# A nanobody against the DUF3293 domain of Motilimonas pumila

The surface this nanobody covered on the Motilimonas pumila DUF3293 domain-containing protein ran from the end of a helix along a strand, taking in neighbouring strands and loops. All structures and binding outcomes here were computed, not measured.

Target: MLSKLQQNLWQLYQSTVFEWQSSSPDFDDFAIITAHNPRGNVCCAEENMLLHQQFLQELLLGDLRFAPIVGCAPDNSHRELSLAVACDLPYALELARRWQQNAIYWVAQNQLYLYSVLISMPRA

Starting nanobody: EVQLVESGGGLVQAGGSLGLSCSASGLIFGSAVSGWYRQAPGKQREFVARILSSGSTFYADTVKGRFTISRDNAKNTVYLQMNSLKPEDTAVYYCSSNTNRFNDYWGQGTLVTVSS

The two are predicted to dock like this:
Amino acid sequence: MLSKLQQNLWQLYQSTVFEWQSSSPDFDDFAIITAHNPRGNVCCAEENMLLHQQFLQELLLGDLRFAPIVGCAPDNSHRELSLAVACDLPYALELARRWQQNAIYWVAQNQLYLYSVLISMPRA
Amino acid sequence: EVQLVESGGGLVQAGGSLGLSCSASGLIFGSAVSGWYRQAPGKQREFVARILSSGSTFYADTVKGRFTISRDNAKNTVYLQMNSLKPEDTAVYYCSSNTNRFNDYWGQGTLVTVSS
């Protein structure tokens, strides 16, 4: 059951536009995952950068291919540093649960999908 | 085979104006989220302005009231009109366009230098 706050977050997730922070990688399928703002709770910039660095370290230790990407609100009022992670979807969902993310993005066949992790999707 | 080509950069005195344009091949700006970014030497690339496929526009606080983004769908061209230029506006300006929310494309950039 989504609160009004969670419904607003879901709408923001659906409007997010992504910017590669270097040349886009030659990935086939990948997930876009942030470590920022666990459970959707807004953290300060220092906390979010620490979470991001820890997430980076986990991916490095797991020998995963990744590239930096930023999720942007259309009005640019919010920017979340994220990682595109070349992995399969079950692994991406497990990462997202460990990093307490409400949702992640999945890219396959040149399409962007939004998957809920800690929250339920609204009924269509 | 998507190409974005900026033009209009150059040297201008503080207080002056300059218009940038961005032409595209391989994509349609009217169906994309497009914008302008800039990068000063030794700094990270920063957002300047965005125009949505709907025509809605957004600006960085540092440029509001001075810069105007617009789009001409018939010419498939995005513009940035820059007025009241300041030395801190000196940067390489990049046109960007995004399709499907994660496919971003970038031009080569055009240098704008604002002298005092």
């Amino acid at each position: 059951m989504l609160s009004k706050l969670q419904q607003n977050l879901w709408q923001l997730y659906q409007s997010t536009v992504f910017e590669w922070q270097s040349s886009s990688p030659d990935f086939d399928d990948f997930a876009i995952i942030t470590a920022h703002n666990p459970r959707g709770n807004v953290c300060c910039a220092e906390e979010n950068m620490l979470l991001h660095q820890q997430f980076l370290q986990e991916l490095l230790l797991g020998d995963l291919r990744f590239a930096p990407i930023v999720g942007c609100a259309p009005d640019n009022s919010h920017r979340e540093l994220s990682l595109a992670v070349a992995c399969d979807l079950p692994y991406a969902l497990e990462l997202a649960r460990r990093w307490q993310q409400n949702a992640i993005y999945w890219v396959a066949q040149n399409q962007l999908y939004l998957y809920s992790v800690l929250i339920s999707m609204p009924r269509a | 085979e998507v190409q974005l080509v900026e033009s209009g950069g150059g040297l201008v005195q503080a207080g002056g104006s300059l218009g940038l344009s961005c032409s595209a091949s391989g994509l349609i700006f009217g169906s994309a989220v497009s914008g302008w970014y800039r990068q000063a030497p030794g700094k990270q690339r920063e957002f300047v302005a965005r125009i949505l496929s709907s025509g809605s526009t957004f600006y960085a606080d540092t440029v509001k009231g001075r810069f105007t983004i617009s789009r001409d769908n018939a010419k498939n061209t995005v513009y940035l009109q820059m007025n009241s230029l300041k030395p801190e506006d000196t940067a390489v300006y990049y046109c960007s366009s995004n399709t499907n929310r994660f496919n971003d494309y970038w031009g080569q950039g055009t240098l704008v230098t604002v002298s005092s």

Numbering is sequential along each chain, not an antibody scheme. Each round altered the parent sequence, meaning the best design so far, and all swaps were in the binder.

## The CDR loops

In round 1, N100L, F102V and N103R were likely very detrimental to binding relative to the parent sequence. No reliable pose emerged. F102 had nestled against target V107, N110, Q111 and L112, a space valine may have underfilled. N103 had hydrogen-bonded to target N110, while N100 only grazed the surface.

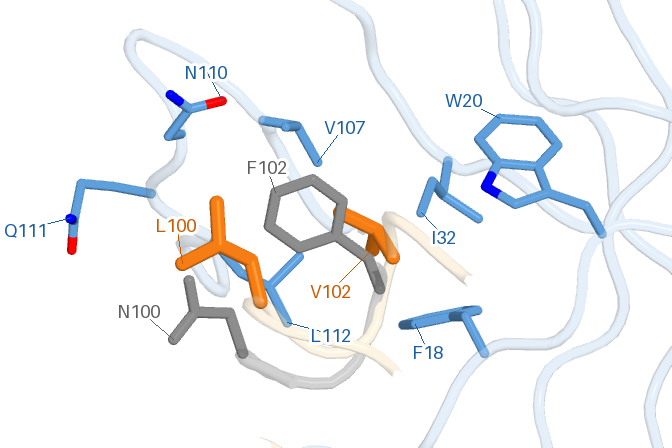
F102V and N100L near target W20, V107, N110 and L112, with old side chains gray, new ones orange and target residues blue. The close-ups each come from a single predicted structure, whose polar contacts are dashed; the description keeps to bonds found in a majority of the models.

In round 2, the binder bearing S31T, L52M and S54D was predicted to outperform the parent sequence, and replaced it. Methionine lay against target P74 as leucine had, and positions 31 and 54 made no lasting contact. Elsewhere, F102 reached target F30, R101 lost target V17, and R50 no longer sat near the like-charged target R79. Better packing or less repulsion may have helped, but no single swap could be credited.

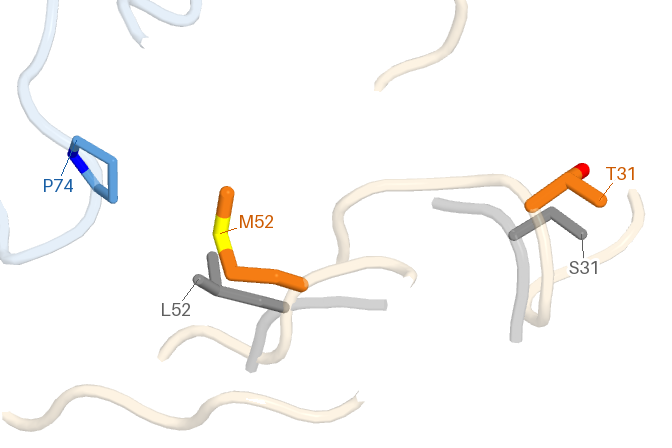
L52M and S31T, with target P74.

## CDR2 and its surroundings

Round 3's R50M and F58I variant looked like a much worse binder than the parent sequence, with no dependable modelled pose. R50 had formed a salt bridge with target E19 and hydrogen bonds to the backbone of target A73 and P74, which methionine could not reproduce. F58 had covered target P74 and D75.

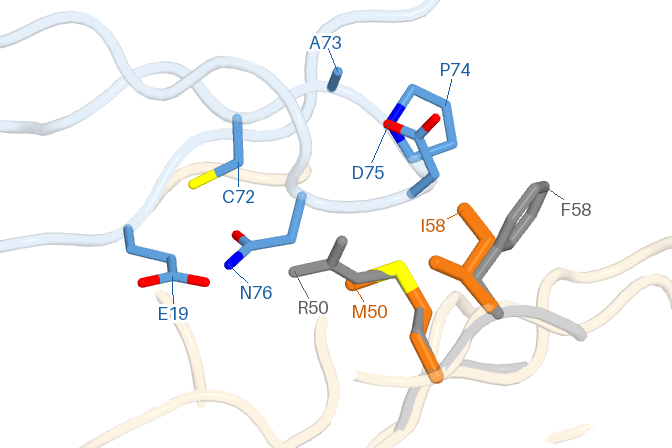
R50M and F58I overlaid on the parent's pose, near target E19, A73, P74 and D75.

With R50E and F58W in round 4, predicted binding was far weaker than for the parent sequence. The complex was left undefined. Glutamate would have faced target E19 with the same charge, and tryptophan's bulk at target P74 could not be judged separately.

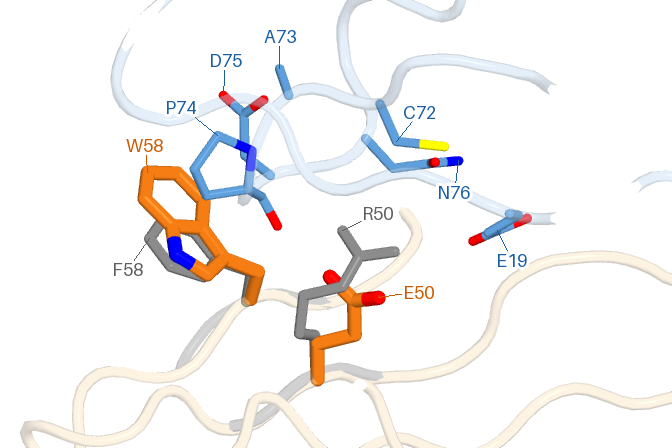
R50E and F58W overlaid on the parent's pose, near target E19, P74 and D75.

In round 5, the complex with I28T and S53T was likely tighter than with the parent sequence, and both swaps were kept. Neither position, in CDR1 and CDR2 respectively, touched the target consistently before or after, so contacts did not explain the gain.

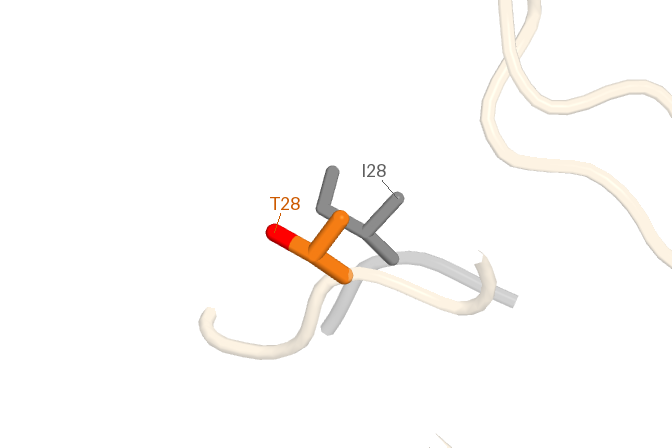
I28T, with no target residue close enough to draw.

## CDR3, the strand and the neighbouring loops

Round 6's N98E and F102M sharply compromised predicted affinity relative to the parent sequence, leaving no trustworthy pose. N98 had rested on target V17 and hydrogen-bonded to the backbone of target F18. Glutamate lacked its amide donor, and methionine lacked F102's flat ring.

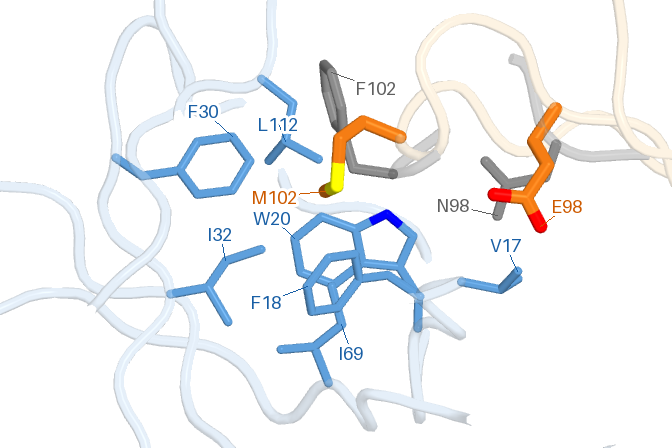
F102M and N98E near target V17, F18, F30 and L112.

In round 7, M52E and F102W were likely highly detrimental compared with the parent sequence. Placement became uncertain. Glutamate put a charge where methionine had met the nonpolar ring of target P74, and tryptophan may have been too big for F102's niche.

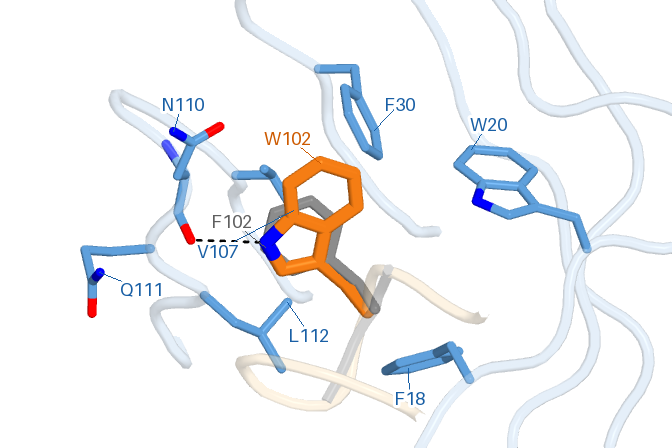
F102W among target W20, F30, V107 and L112.

In round 8, the binder bearing F58L and N103Y fell far below the parent sequence in the predictions, without a convincing pose. Aromatic rings often stack well on proline, so leucine may have suited target P74 less. Tyrosine also replaced the small amide that had hydrogen-bonded to target N110.

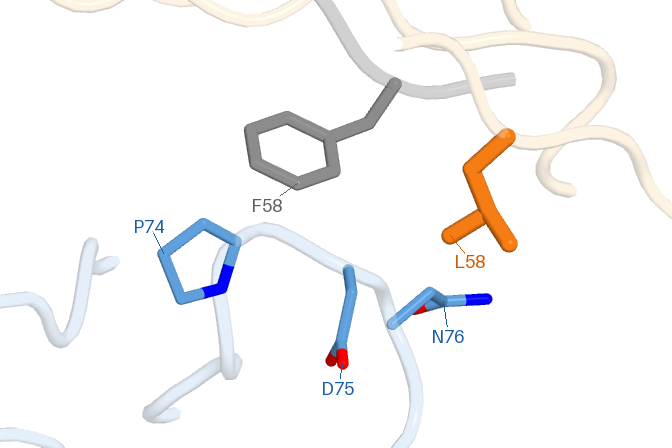
F58L beside target P74, D75 and N76.

Round 9's N98A and N100D variant looked much worse than the parent sequence as a predicted binder, and had no clear pose. In the parent, these asparagines hydrogen-bonded to the backbone of target F18 and N110 respectively. Neither alanine nor aspartate offered a side-chain donor, a plausible cost.

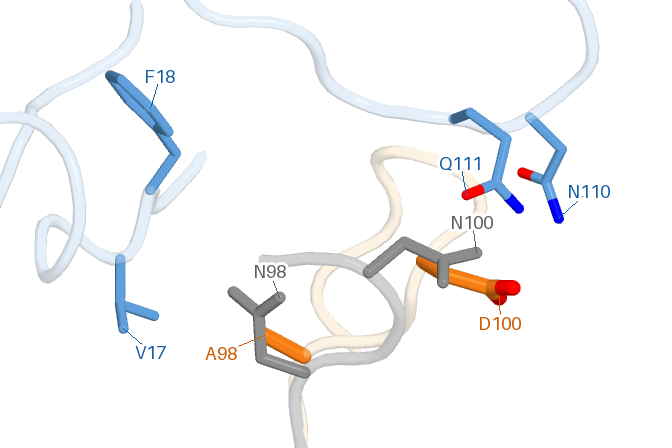
N100D and N98A overlaid on the parent's pose, near target V17, F18 and N110.

With F58P, N98M and D104F in round 10, computed binding was far weaker than the parent sequence's. No firm arrangement was found. The swaps removed the ring over target P74 and the polar groups bonding to the backbone of target F18 and W20. Proline may also have strained the binder's backbone.

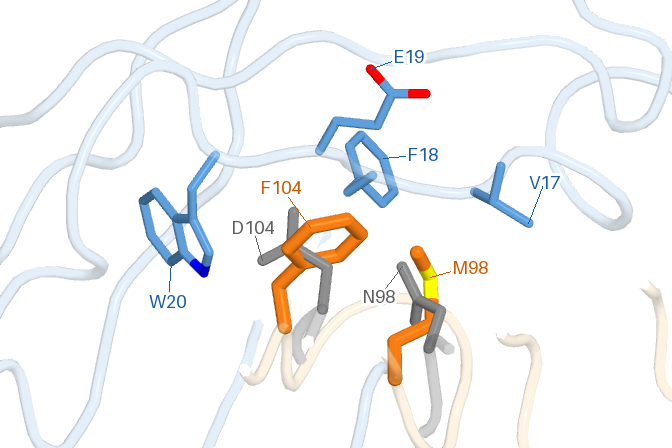
D104F and N98M along target V17 to W20.

In round 11, the complex with F58W, N98Y and F102N was likely much looser than with the parent sequence, and its geometry was unresolved. Larger rings may have crowded target P74 and V17, while asparagine was a poor chemical match for target F30, V107 and L112.

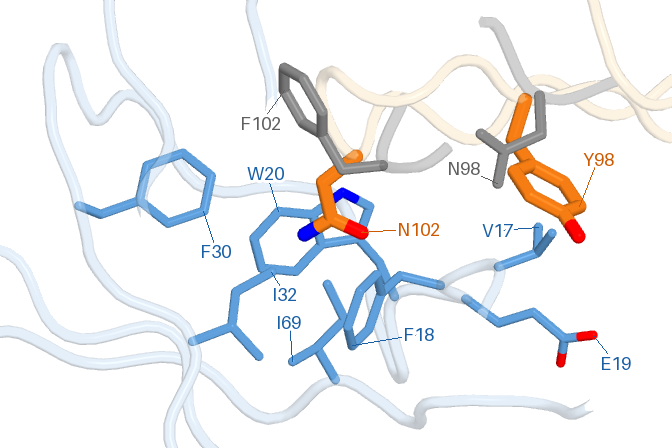
F102N and N98Y overlaid on the parent's pose, near target V17, F18, W20 and F30.

Round 12's N100R and R101G cut predicted affinity steeply from that of the parent sequence. R101 had hydrogen-bonded to the backbone of target Y13, Q14 and T16, leaned on target Q14 and L112, and paired its own backbone with target F18. Glycine merely brushed target F18, W20, F30 and I32. R100 skimmed target Q14 and L112, losing N100's bond to target N110, so the relocated arginine apparently could not stand in.

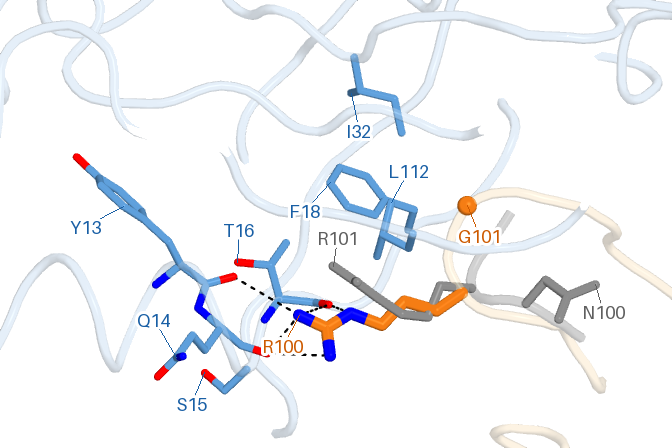
R101G and N100R near target Y13, Q14, T16 and F18, with the old binder overlaid on the new pose.

## Across the binding face

In round 13, R50T, F58L and D104E were likely very harmful to binding relative to the parent sequence. No credible pose remained. Threonine was too short and uncharged to replace R50 at target E19, leucine removed the ring over target P74, and glutamate lengthened the acid bonding to target W20.

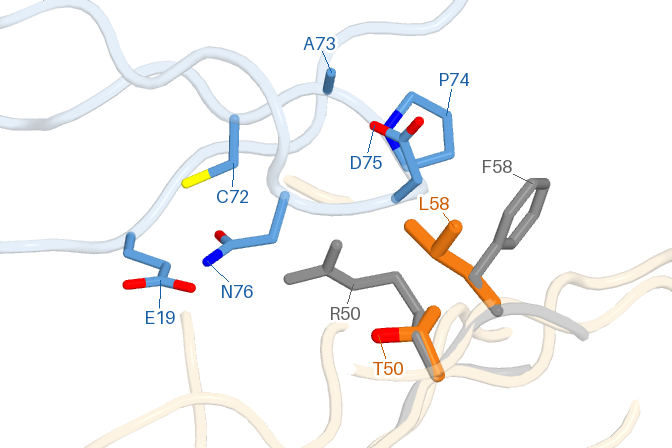
R50T and F58L overlaid on the parent's pose, near target E19, A73 and P74.

In round 14, the binder bearing F58G and N100E was predicted to underperform the parent sequence badly, and could not be placed reliably. Glycine left no side chain to cover target P74 and D75, and glutamate may have forfeited the bond to target N110's backbone.

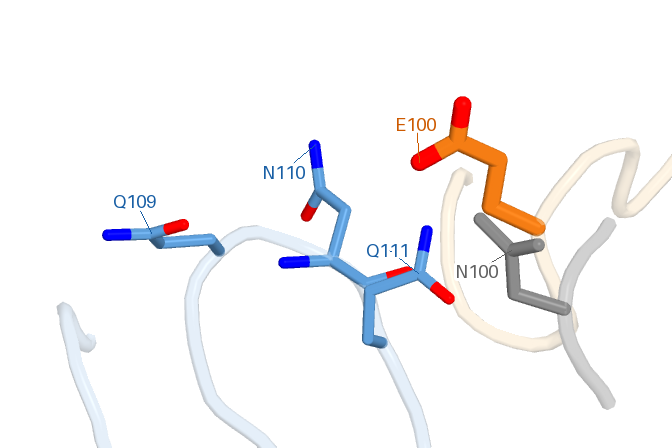
N100E beside target Q109, N110 and Q111.

Round 15's M52L, F58Y and D104E variant looked far worse than the parent sequence in predicted binding. Yet L52 still touched target P74, and Y58 still covered target P74 and D75. E104 kept the bond to target W20's backbone and now lay against target E19, while F102 gained target F18. Repulsion between the glutamates was possible, but the contacts offered no clear explanation.

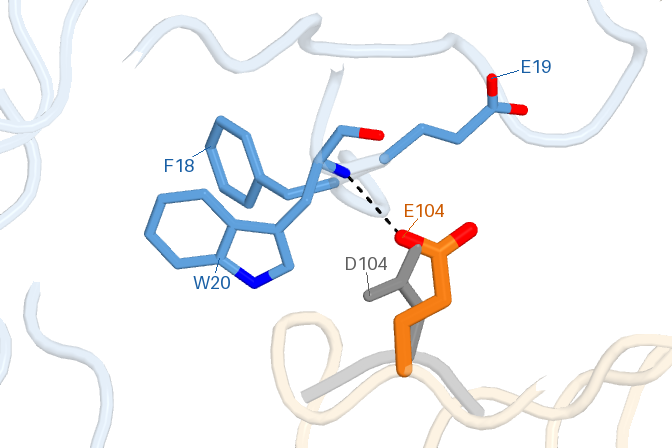
D104E beside target F18, E19 and W20.

With N98G and R101H in round 16, modelled binding was much weaker than for the parent sequence. The pose shifted, and G98 made no lasting contact. H101 touched target S15 and kept bonds to the backbone of target T16 and F18, but lost target Y13, Q14 and L112. F102 lost target F30, N110 and its backbone bond to target W20, suggesting that these CDR3 residues held one another in place.

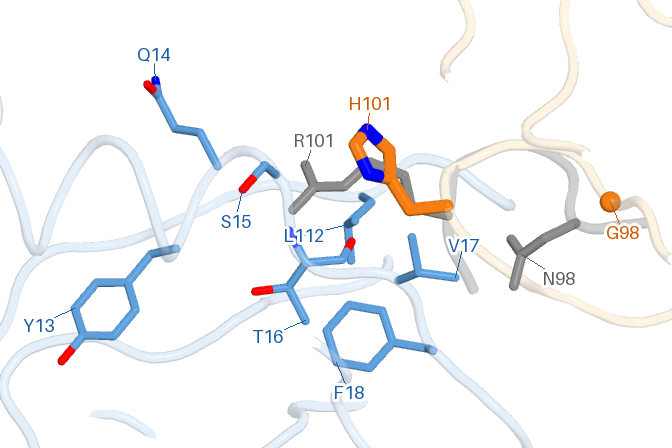
R101H and N98G beside target Y13 to F18 and L112.

In round 17, the complex with N100K and D104V was likely far looser than with the parent sequence, and had no settled pose. Valine could not make D104's side-chain bond to target W20's backbone, and lysine may have overshot N100's partner, target N110.

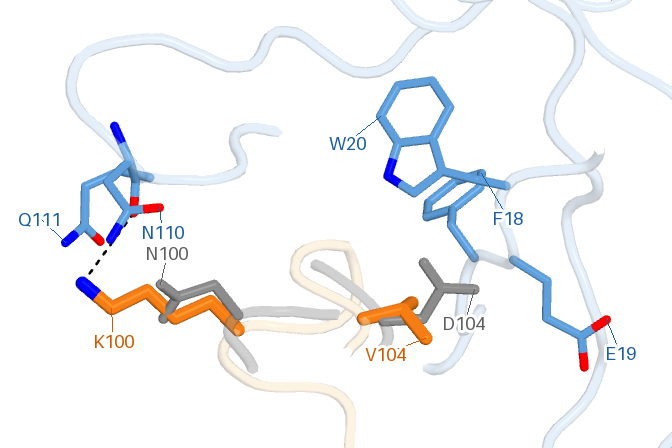
N100K and D104V near target E19, W20 and N110.

Round 18's F58L, R101V and D104F greatly reduced predicted affinity against the parent sequence, with no believable pose. Besides losing the ring over target P74, the variant put nonpolar groups where R101 and D104 had hydrogen-bonded to the target backbone.

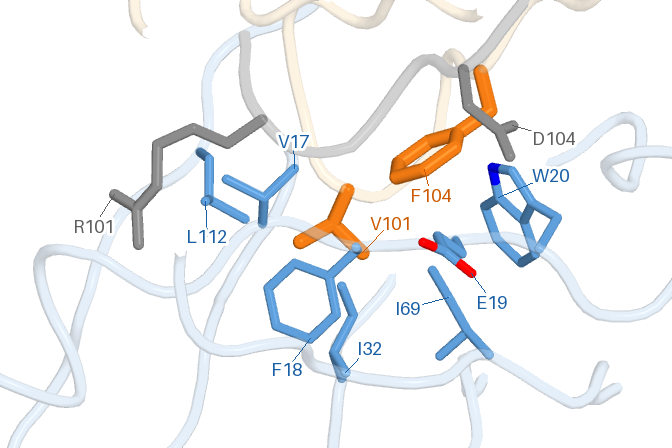
R101V and D104F overlaid on the parent's pose, near target F18, W20 and L112.

In round 19, G30S and A32N were likely beneficial relative to the parent sequence, and were carried forward. Neither CDR1 position held a steady contact before or after. F102 gained target F18, but it had also done so in round 15, so that alone did not explain the improvement.

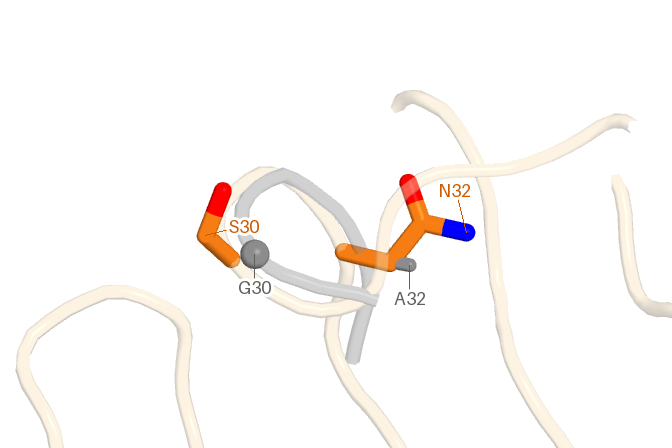
G30S and A32N, with no target residue close enough to draw.

## The whole interface

The best design came from round 19 and carried I28T, G30S, S31T, A32N, L52M, S53T and S54D. It was predicted to bind far better than the start, with moderate confidence in the modelled interface.

Final nanobody: EVQLVESGGGLVQAGGSLGLSCSASGLTFSTNVSGWYRQAPGKQREFVARIMTDGSTFYADTVKGRFTISRDNAKNTVYLQMNSLKPEDTAVYYCSSNTNRFNDYWGQGTLVTVSS

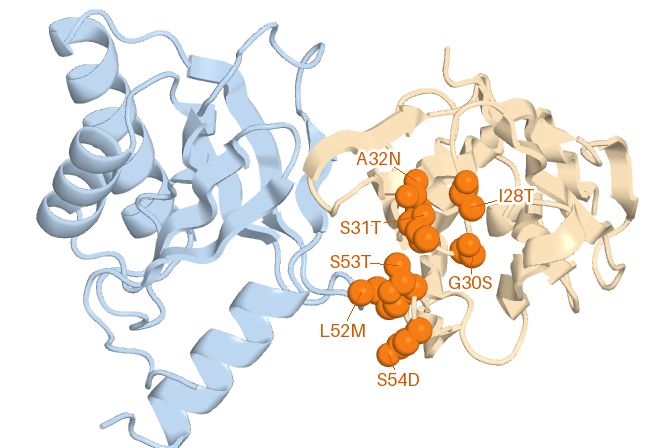
The final complex, with target pale blue, binder pale orange and side chains changed from the start as orange spheres.

The predictions favored a CDR3 that hydrogen-bonded to the target backbone: a long arginine at 101 for target Y13, Q14 and T16, small amides at 98 and 100 for target F18 and N110, and a short acid at 104 for target W20. F102 supplied a ring among target F18, F30, V107 and L112. Binder R50 and Y37 gave target E19 a positive charge and a hydrogen bond, while binder F47, M52 and F58 covered the target's P74 to N76 loop with nonpolar side chains.

Swaps always came in groups, so these preferences remained inferences. The predictions favored varying CDR1 and CDR2 mostly away from direct contact. They argued against removing either arginine, replacing the CDR3 amides or D104, adding acids near target E19 or P74, and resizing F58 or F102.